The target is 3-dehydroquinate dehydratase.

Target sequence: MNNILVINGPNLNLLGKREPDIYGNITLENINQKIKLHFKNEDLKIDFFQSNEEGKIIDKIIESEKKYNAIVINPAAYSHYSIAILDAMRSINIPVVEVHLSNIYKREEYRKKSVTAEASLGVISGFGYYGYIMAIEFILNNLVRER

Starting nanobody, numbered sequentially along the chain like the target: QVQLVESGGGLVQAGDSLRLSCAASGRPDSSLEQGWFRQALGKEREFVAVIFLGNDVTYYTDSVKGRFTISRDNAKNTVYLQMNSLKPEDTAVYYCARATVDDSPYDSAGLDYDYWGQGTQVTVSS

A model of the two together, with the target as the first chain:
Amino acid sequence: MNNILVINGPNLNLLGKREPDIYGNITLENINQKIKLHFKNEDLKIDFFQSNEEGKIIDKIIESEKKYNAIVINPAAYSHYSIAILDAMRSINIPVVEVHLSNIYKREEYRKKSVTAEASLGVISGFGYYGYIMAIEFILNNLVRER
Amino acid sequence: QVQLVESGGGLVQAGDSLRLSCAASGRPDSSLEQGWFRQALGKEREFVAVIFLGNDVTYYTDSVKGRFTISRDNAKNTVYLQMNSLKPEDTAVYYCARATVDDSPYDSAGLDYDYWGQGTQVTVSS
Repeated sequence: MNNILVINGPNLNLLGKREPDIYGNITLENINQKIKLHFKNEDLKIDFFQSNEEGKIIDKIIESEKKYNAIVINPAAYSHYSIAILDAMRSINIPVVEVHLSNIYKREEYRKKSVTAEASLGVISGFGYYGYIMAIEFILNNLVRER
Repeated sequence: QVQLVESGGGLVQAGDSLRLSCAASGRPDSSLEQGWFRQALGKEREFVAVIFLGNDVTYYTDSVKGRFTISRDNAKNTVYLQMNSLKPEDTAVYYCARATVDDSPYDSAGLDYDYWGQGTQVTVSS
């Protein structure tokens, strides 16, 4: 049985709740449900964590090493500047796959840079909620591969 | 809601300095970043500088690095843009803006900034 942690950074809890006629109405809860449903028949436990606080995300990354086989993280704003989260990701021995809902390479120059990507096993950007599914599929294929 | 008011624009000579201010008022918001953008006549609005409100990390577009400095005064809830060694190509309407969500799903027309000021004109003559 594989245990995977999905971490979502600041303000992702506001998805779909702020001007939904302009920004769409998909919520973080909807995304989490879509992920669970996609993997409902897998021998897999997926836990979800969201925080706006850098320190809580750091603590969650560090404590996860003994509880989980892998992390899927969307650091949101912190991906662009948080050395502290980068260092936390470097400190653990389980793989971390980074996800961005948007294509960060279409945005302002400072958003094109992900500091946290340097500690990520890989980065998936621009596929909306399906990026989480892609990350978890990759993890499952690498964690359950037999010799 | 958050209201943003720019001030400090004007007409100056090349080589002069100006300091723009962006005062924020209203209820606290969940904004993570505040930035300056500019739009020259006949051009698209472009990014100038940003400050992250949690830890004061800053970024600048290449054309203003070393000349412009973004800063803030938490007590006054105000963000500044100090513009030194101004050039005629810096002539534009300057806007301040705040962003709450850094990562929106799909193509959201390219901007995640939720609150915008009305703009202040900066004109740099030769």

All structures and binding outcomes here are computed predictions, and none has been measured in an experiment.

## Variant 1: T100P/D103Y

From what the model says, T100P/D103Y likely diminishes binding greatly. In the starting CDR3, T100 hydrogen-bonds to target N11 and R18, while D103 lies against target H100 and L101 and hydrogen-bonds to N74, S102 and the L101–S102 backbone. The variant cannot be placed reliably on the target. Proline lacks a backbone NH and tyrosine is much larger than aspartate, so either could disrupt this polar network.

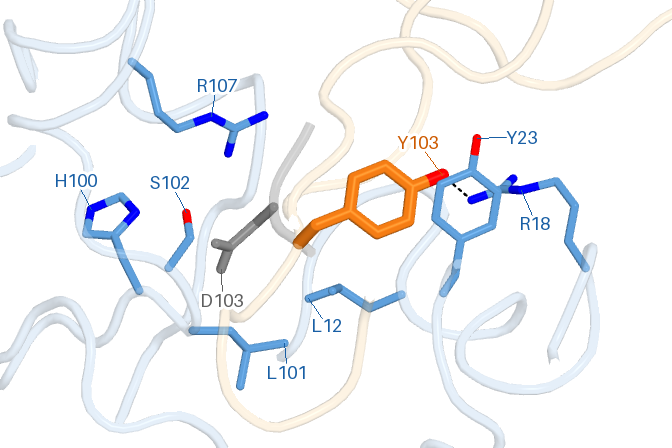
Close-up of D103Y (old side chain gray, new one orange) with target residues in blue, including H100, L101 and S102. The close-ups each come from a single predicted structure, whose polar contacts are dashed; the text follows the consensus of the predictions, so the two can differ.

## Variant 2: S30G/L32P

When S30G/L32P is introduced, the predicted complex is weaker. In the starting CDR1, the S30 backbone hydrogen-bonds to target N11, and L32 rests against target P10 and N11. The variant's placement is uncertain. Glycine loosens a backbone and proline restricts it, so the pair may reshape the loop.

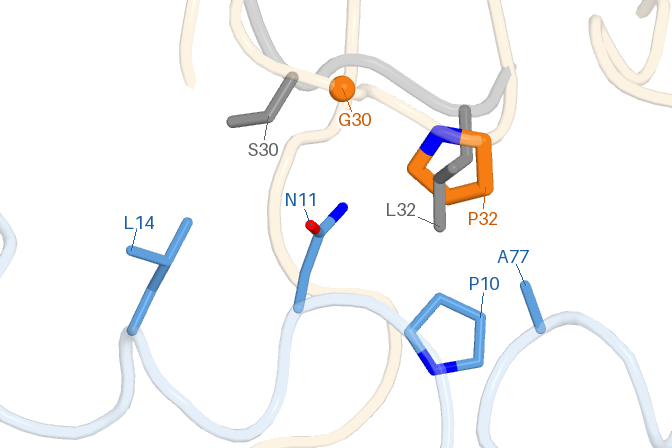
Close-up of S30G/L32P near target P10, N11, L14 and A77.

## Variant 3: A99Q/L111S

For the A99Q/L111S variant, predicted affinity relative to the running best stays about level. In CDR3, A99 only grazes target R111, whereas glutamine reaches it with a hydrogen bond. Binder position 111 makes no lasting contact as either leucine or serine, and framework F47 loses touch with target E108. The added hydrogen bond brings no net gain, and the starting design stays.

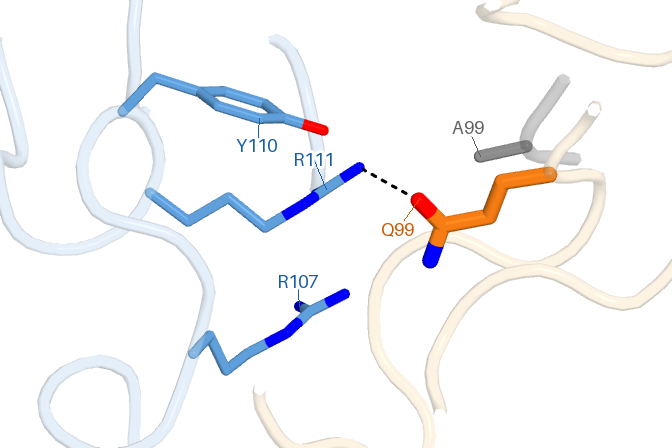
Close-up of A99Q with target R107, Y110 and R111.

## Variant 4: F52L/V101E

For binding to the target, F52L/V101E is predicted to be strongly detrimental. The CDR2 residue F52 sits against target Y81 and Y110, and V101 in CDR3 brushes target N11, L14 and L15. The model finds no dependable arrangement for the variant. Losing an aromatic ring among tyrosines could be costly, as could placing a charge beside leucines.

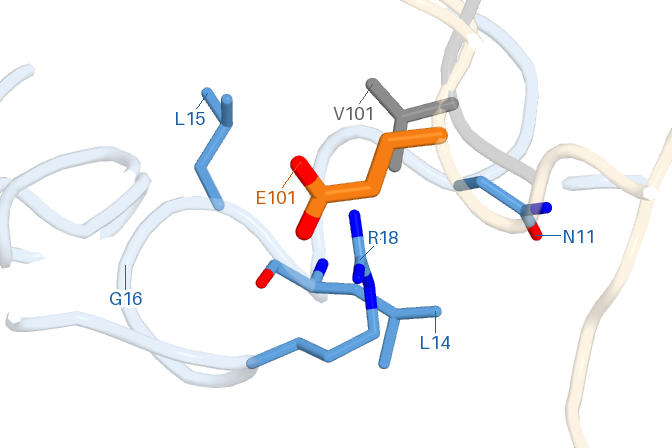
Close-up of V101E near target N11, L14, L15 and R18.

## Variant 5: N55F/S104R

From what the model says, N55F/S104R likely diminishes binding. Originally, N55 in CDR2 touches target Y81, and S104 in CDR3 lies at the edge of target L101 and S102. Both replacements add bulk, and arginine brings a charge near a leucine. The resulting complex is too uncertain to show which matters.

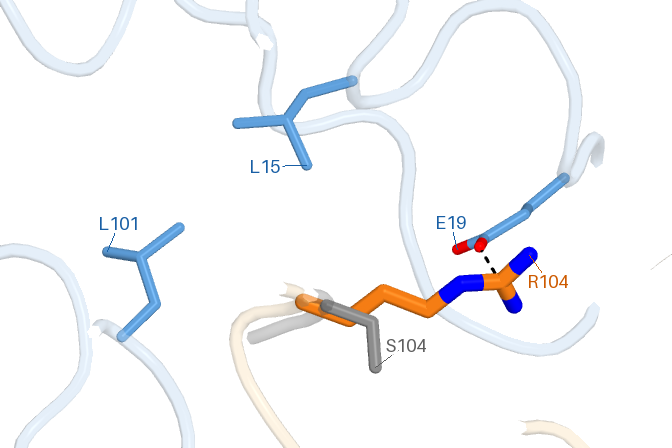
Close-up of S104R with target L15, E19 and L101.

## Variant 6: N55R

When N55R is introduced, the predicted complex is tighter. Arginine keeps the contact that asparagine makes with target Y81 and adds a salt bridge to target E54. Nearby, binder F52 gains contact with target H80, although binder D102 loses a hydrogen bond to the target A77 backbone. A long, positive side chain probably suits this site because it can lie along the ring and still reach the carboxylate. This variant becomes the running best.

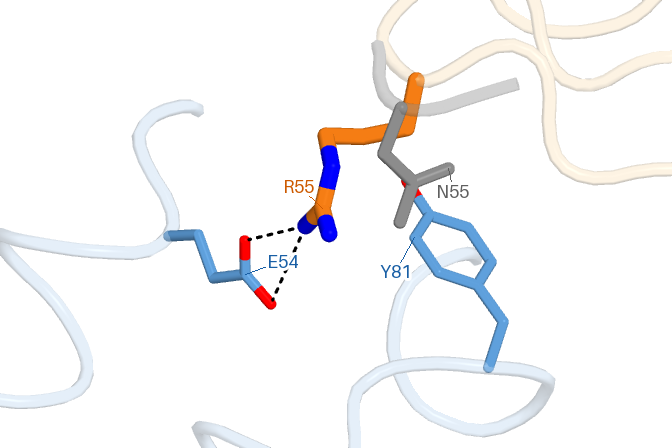
Close-up of N55R with target E54 and Y81.

## Variant 7: G54E/D112G

For the G54E/D112G variant, predicted affinity relative to the running best rises. Binder G54 in CDR2 has no lasting contact, but glutamate leans against target Y78 and hydrogen-bonds to it, despite approaching the like charge of target E54.

In CDR3, D112 forms salt bridges with target R107 and R111 and a backbone hydrogen bond to Y23, but sits near the negative target E108. Glycine gives up both the bonds and the repulsion, and binder D107 now pairs with target R107. Either replacement could supply the gain, and both are carried forward with N55R.

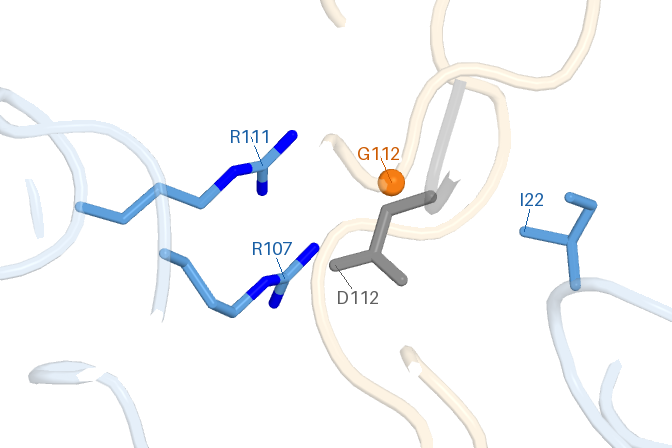
Close-up of D112G with target I22, R107 and R111.

## Variant 8: E54H

For binding to the target, the binder replacement E54H is predicted to be detrimental. Histidine removes the clash of charges with target E54, but only skims target N52, Y78 and Y81. A new contact between binder Y115 and target E19 does not compensate. Glutamate's hydrogen bond and close fit to Y78 appear to outweigh its repulsion, and it is retained.

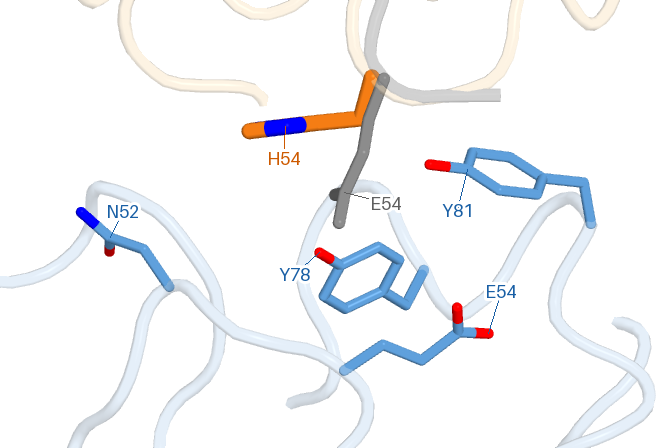
Close-up of binder E54H with target N52, E54, Y78 and Y81.

## Variant 9: V50K/A99L

From what the model says, V50K/A99L likely diminishes binding sharply. In the running best, V50 in CDR2 lies against target Y110, and A99 lightly touches target Y23 and R111. No reliable complex emerges for the variant. Lysine may bury a positive charge near target R111, and leucine may crowd CDR3, although the earlier tolerance of glutamine at 99 argues against size alone.

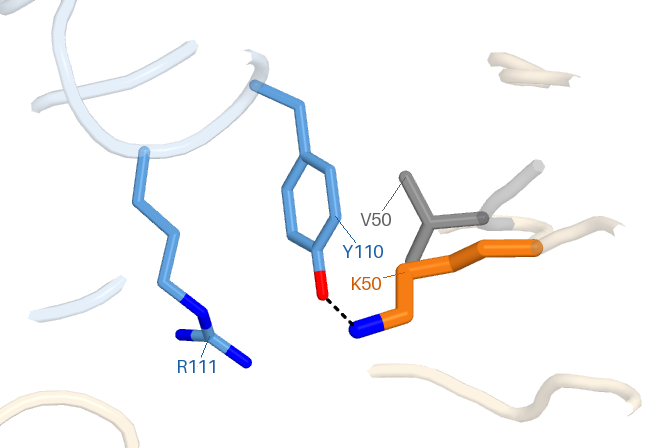
Close-up of V50K with target Y110 and R111.

## Variant 10: D102N

When D102N is introduced, the predicted complex is essentially no different in strength. The similarly shaped asparagine keeps aspartate's contacts with target A76 and A77 and its backbone hydrogen bonds to target R107 and R111. It loses the R111 salt bridge and the hydrogen bond to H80, but gains one to the A77 backbone, while binder V101 slips from target N11. Shape and hydrogen bonding may matter more here than charge. The running best keeps aspartate.

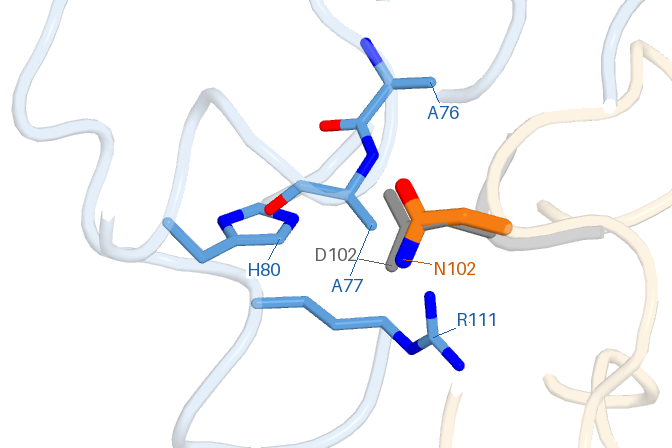
Close-up of D102N with target A76, A77, H80 and R111.

## Variant 11: V101G/D102I

For the V101G/D102I variant, predicted affinity relative to the running best falls. V101 nestles against target N11, L15 and Y23, with a backbone hydrogen bond to Y23, whereas glycine makes only glancing contacts around A76, A77 and R111. Isoleucine leaves the polar partners of D102 for target N11, L14 and R18. Elsewhere, binder F52 loses target H80, and binder T61 gains a hydrogen bond to target E109. The exchange of neighbors suggests that CDR3 has shifted into a poorer fit.

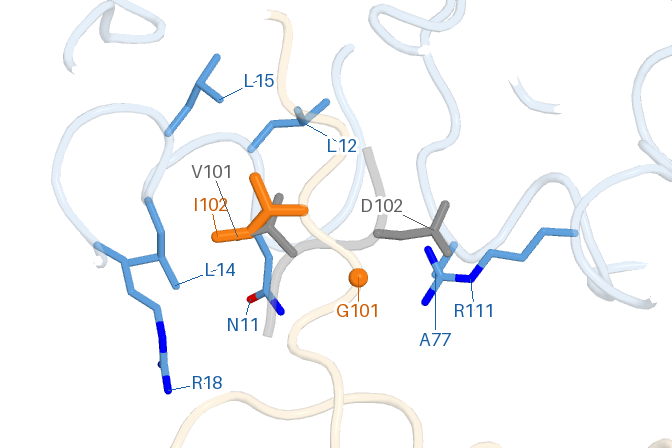
Close-up of V101G/D102I with target N11, L14, L15, R18, A77 and R111.

## Variant 12: S104F/Y106W

For binding to the target, S104F/Y106W is predicted to be about neutral. Phenylalanine keeps serine's contact with target Y23, reaches target R107 and allows a backbone-to-backbone hydrogen bond with target S102. Position 106 moves from target Y23 and G24 to R107, which loses its salt bridge to binder D107. In the framework, T61 hydrogen-bonds to target E109, but D62 brings a like charge close. Gains and losses seem to cancel, and neither replacement is kept.

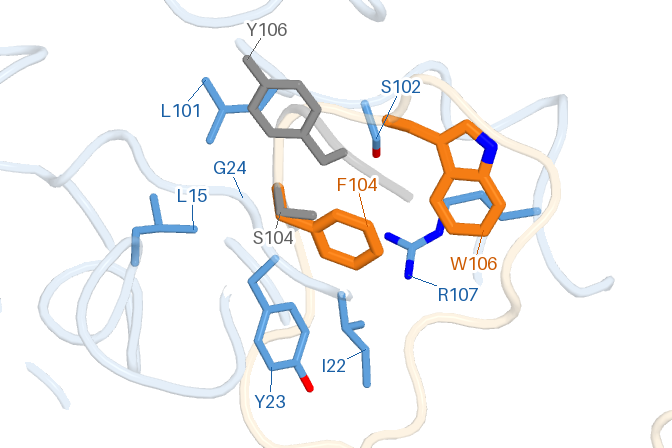
Close-up of S104F/Y106W with target Y23, G24, S102 and R107.

## Variant 13: L32R/G110A

From what the model says, L32R/G110A likely has no appreciable effect on binding. Like leucine, arginine lies against target P10 and N11, probably through its aliphatic stem, and it trades contact with A77 for a hydrogen bond to Y78. Alanine at binder position 110 loses glycine's faint contact with target E108. Binder F52, R55 and D107 also shed contacts, perhaps offsetting the new bond. The running best is unchanged.

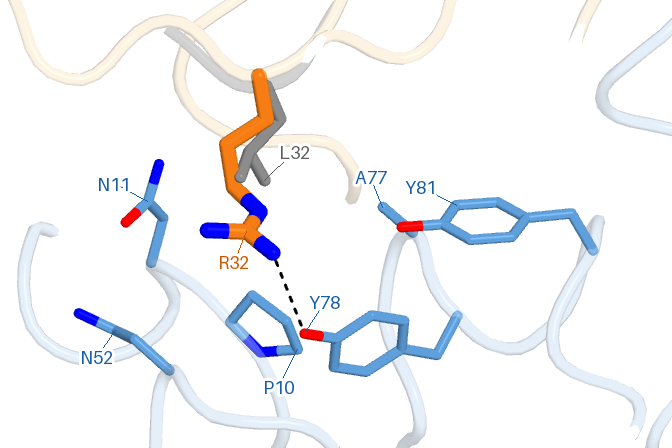
Close-up of L32R with target P10, N11, A77 and Y78.

## Variant 14: V101G

When V101G is introduced alone, the predicted complex is weaker. Valine's contacts with target N11, L15 and Y23 again disappear. Binder D102, though unchanged, leaves target A76 and A77 for N11 and a salt bridge with R18, and binder F52 loses target H80. Glycine is thus enough to shift the loop without D102I, suggesting that valine both fills a hydrophobic site and positions its neighbor.

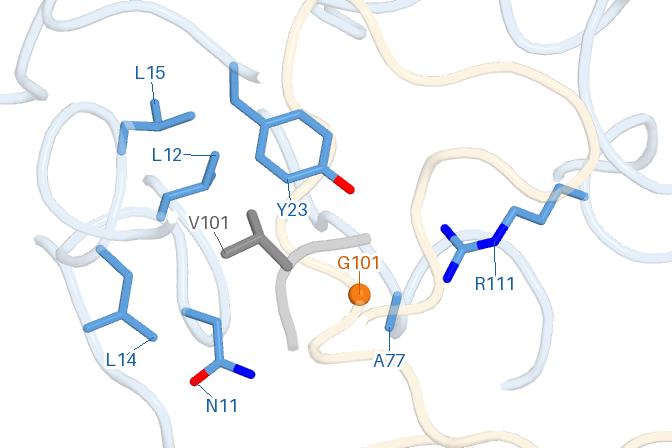
Close-up of V101G with target N11, L15, Y23, A77 and R111.

## Variant 15: F52V

For the F52V variant, predicted affinity relative to the running best falls steeply. Phenylalanine spans target A77, H80, Y81 and Y110, but valine reaches only Y81. The losses spread: binder V57 leaves target Y81, Y59 loses its hydrogen bond to the target H80 backbone, and V101 leaves target N11. The large ring apparently seats the surrounding interface, which also fits the outcome of F52L/V101E.

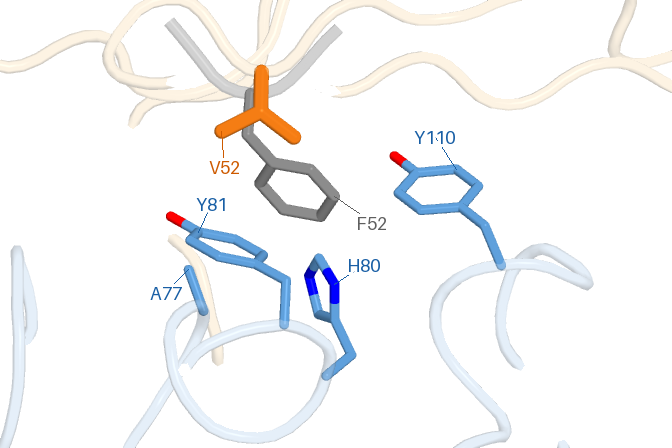
Close-up of F52V with target A77, H80, Y81 and Y110.

## Variant 16: S30D/S104Y

For binding to the target, S30D/S104Y is predicted to be beneficial. Aspartate preserves the backbone hydrogen bond from position 30 to target N11. Tyrosine at 104 keeps contact with target Y23 and adds a backbone-to-backbone hydrogen bond with target S102. Binder Y106 moves from target Y23 and G24 to G126 and F127, while binder D107 loosens against target R107.

The S102 bond also appears with S104F/Y106W, so it is unlikely to explain the gain alone. The repositioned Y106 may help, but neither replacement is tested separately. Both are carried forward.

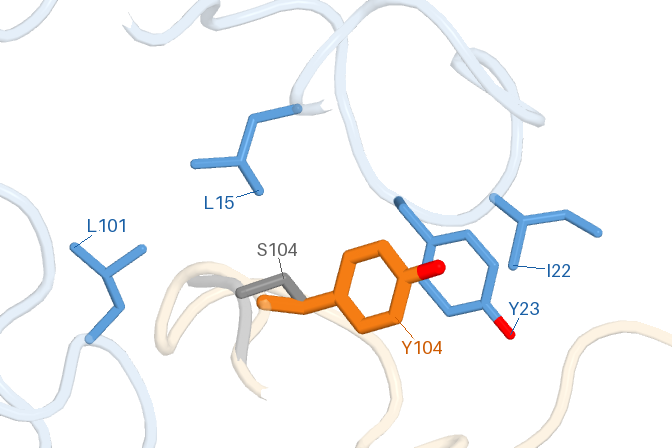
Close-up of S104Y with target L15, I22, Y23 and L101.

## The final design

The best design overall carries S30D/G54E/N55R/S104Y/D112G. It is predicted to bind far better than the starting nanobody, with moderate confidence in the modelled interface.

Final sequence: QVQLVESGGGLVQAGDSLRLSCAASGRPDDSLEQGWFRQALGKEREFVAVIFLERDVTYYTDSVKGRFTISRDNAKNTVYLQMNSLKPEDTAVYYCARATVDDYPYDSAGLGYDYWGQGTQVTVSS

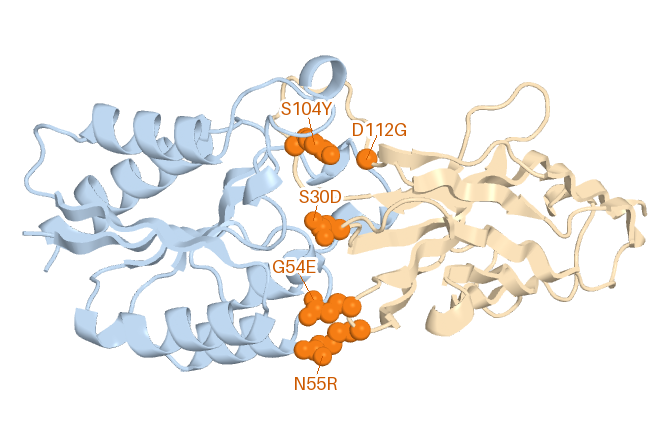
The whole final complex, with the target pale blue, the binder pale orange and side chains that differ from the start as orange spheres.

## What the target wants

In CDR2, the predictions favor a large aromatic residue at 52, set among target A77, H80, Y81 and Y110 and flanked by V50, V57 and Y59. They favor arginine at 55 for target E54 and Y81, and glutamate over histidine at 54 for target Y78.

In CDR3, they favor a hydrophobic side chain such as valine at 101 and a compact polar one, aspartate or asparagine, at 102. Every improved design retains D103, bonded to target N74, L101 and S102. Tyrosines at 104 and 106 suit target Y23 and G126–G128, although their separate contributions are unknown. In CDR1, the favored designs keep a backbone bond from 30 to target N11 and a side chain at 32 long enough to lie along P10 and N11.

The clearest changes to avoid are shrinking F52 and stripping V101 to glycine. Proline at 32 or 100, lysine at 50, glutamate at 101, tyrosine at 103 and arginine at 104 are also suspect, though each appears only in a paired replacement. An extra hydrogen bond does not by itself ensure a predicted gain, because the contacts of neighboring residues often change with it.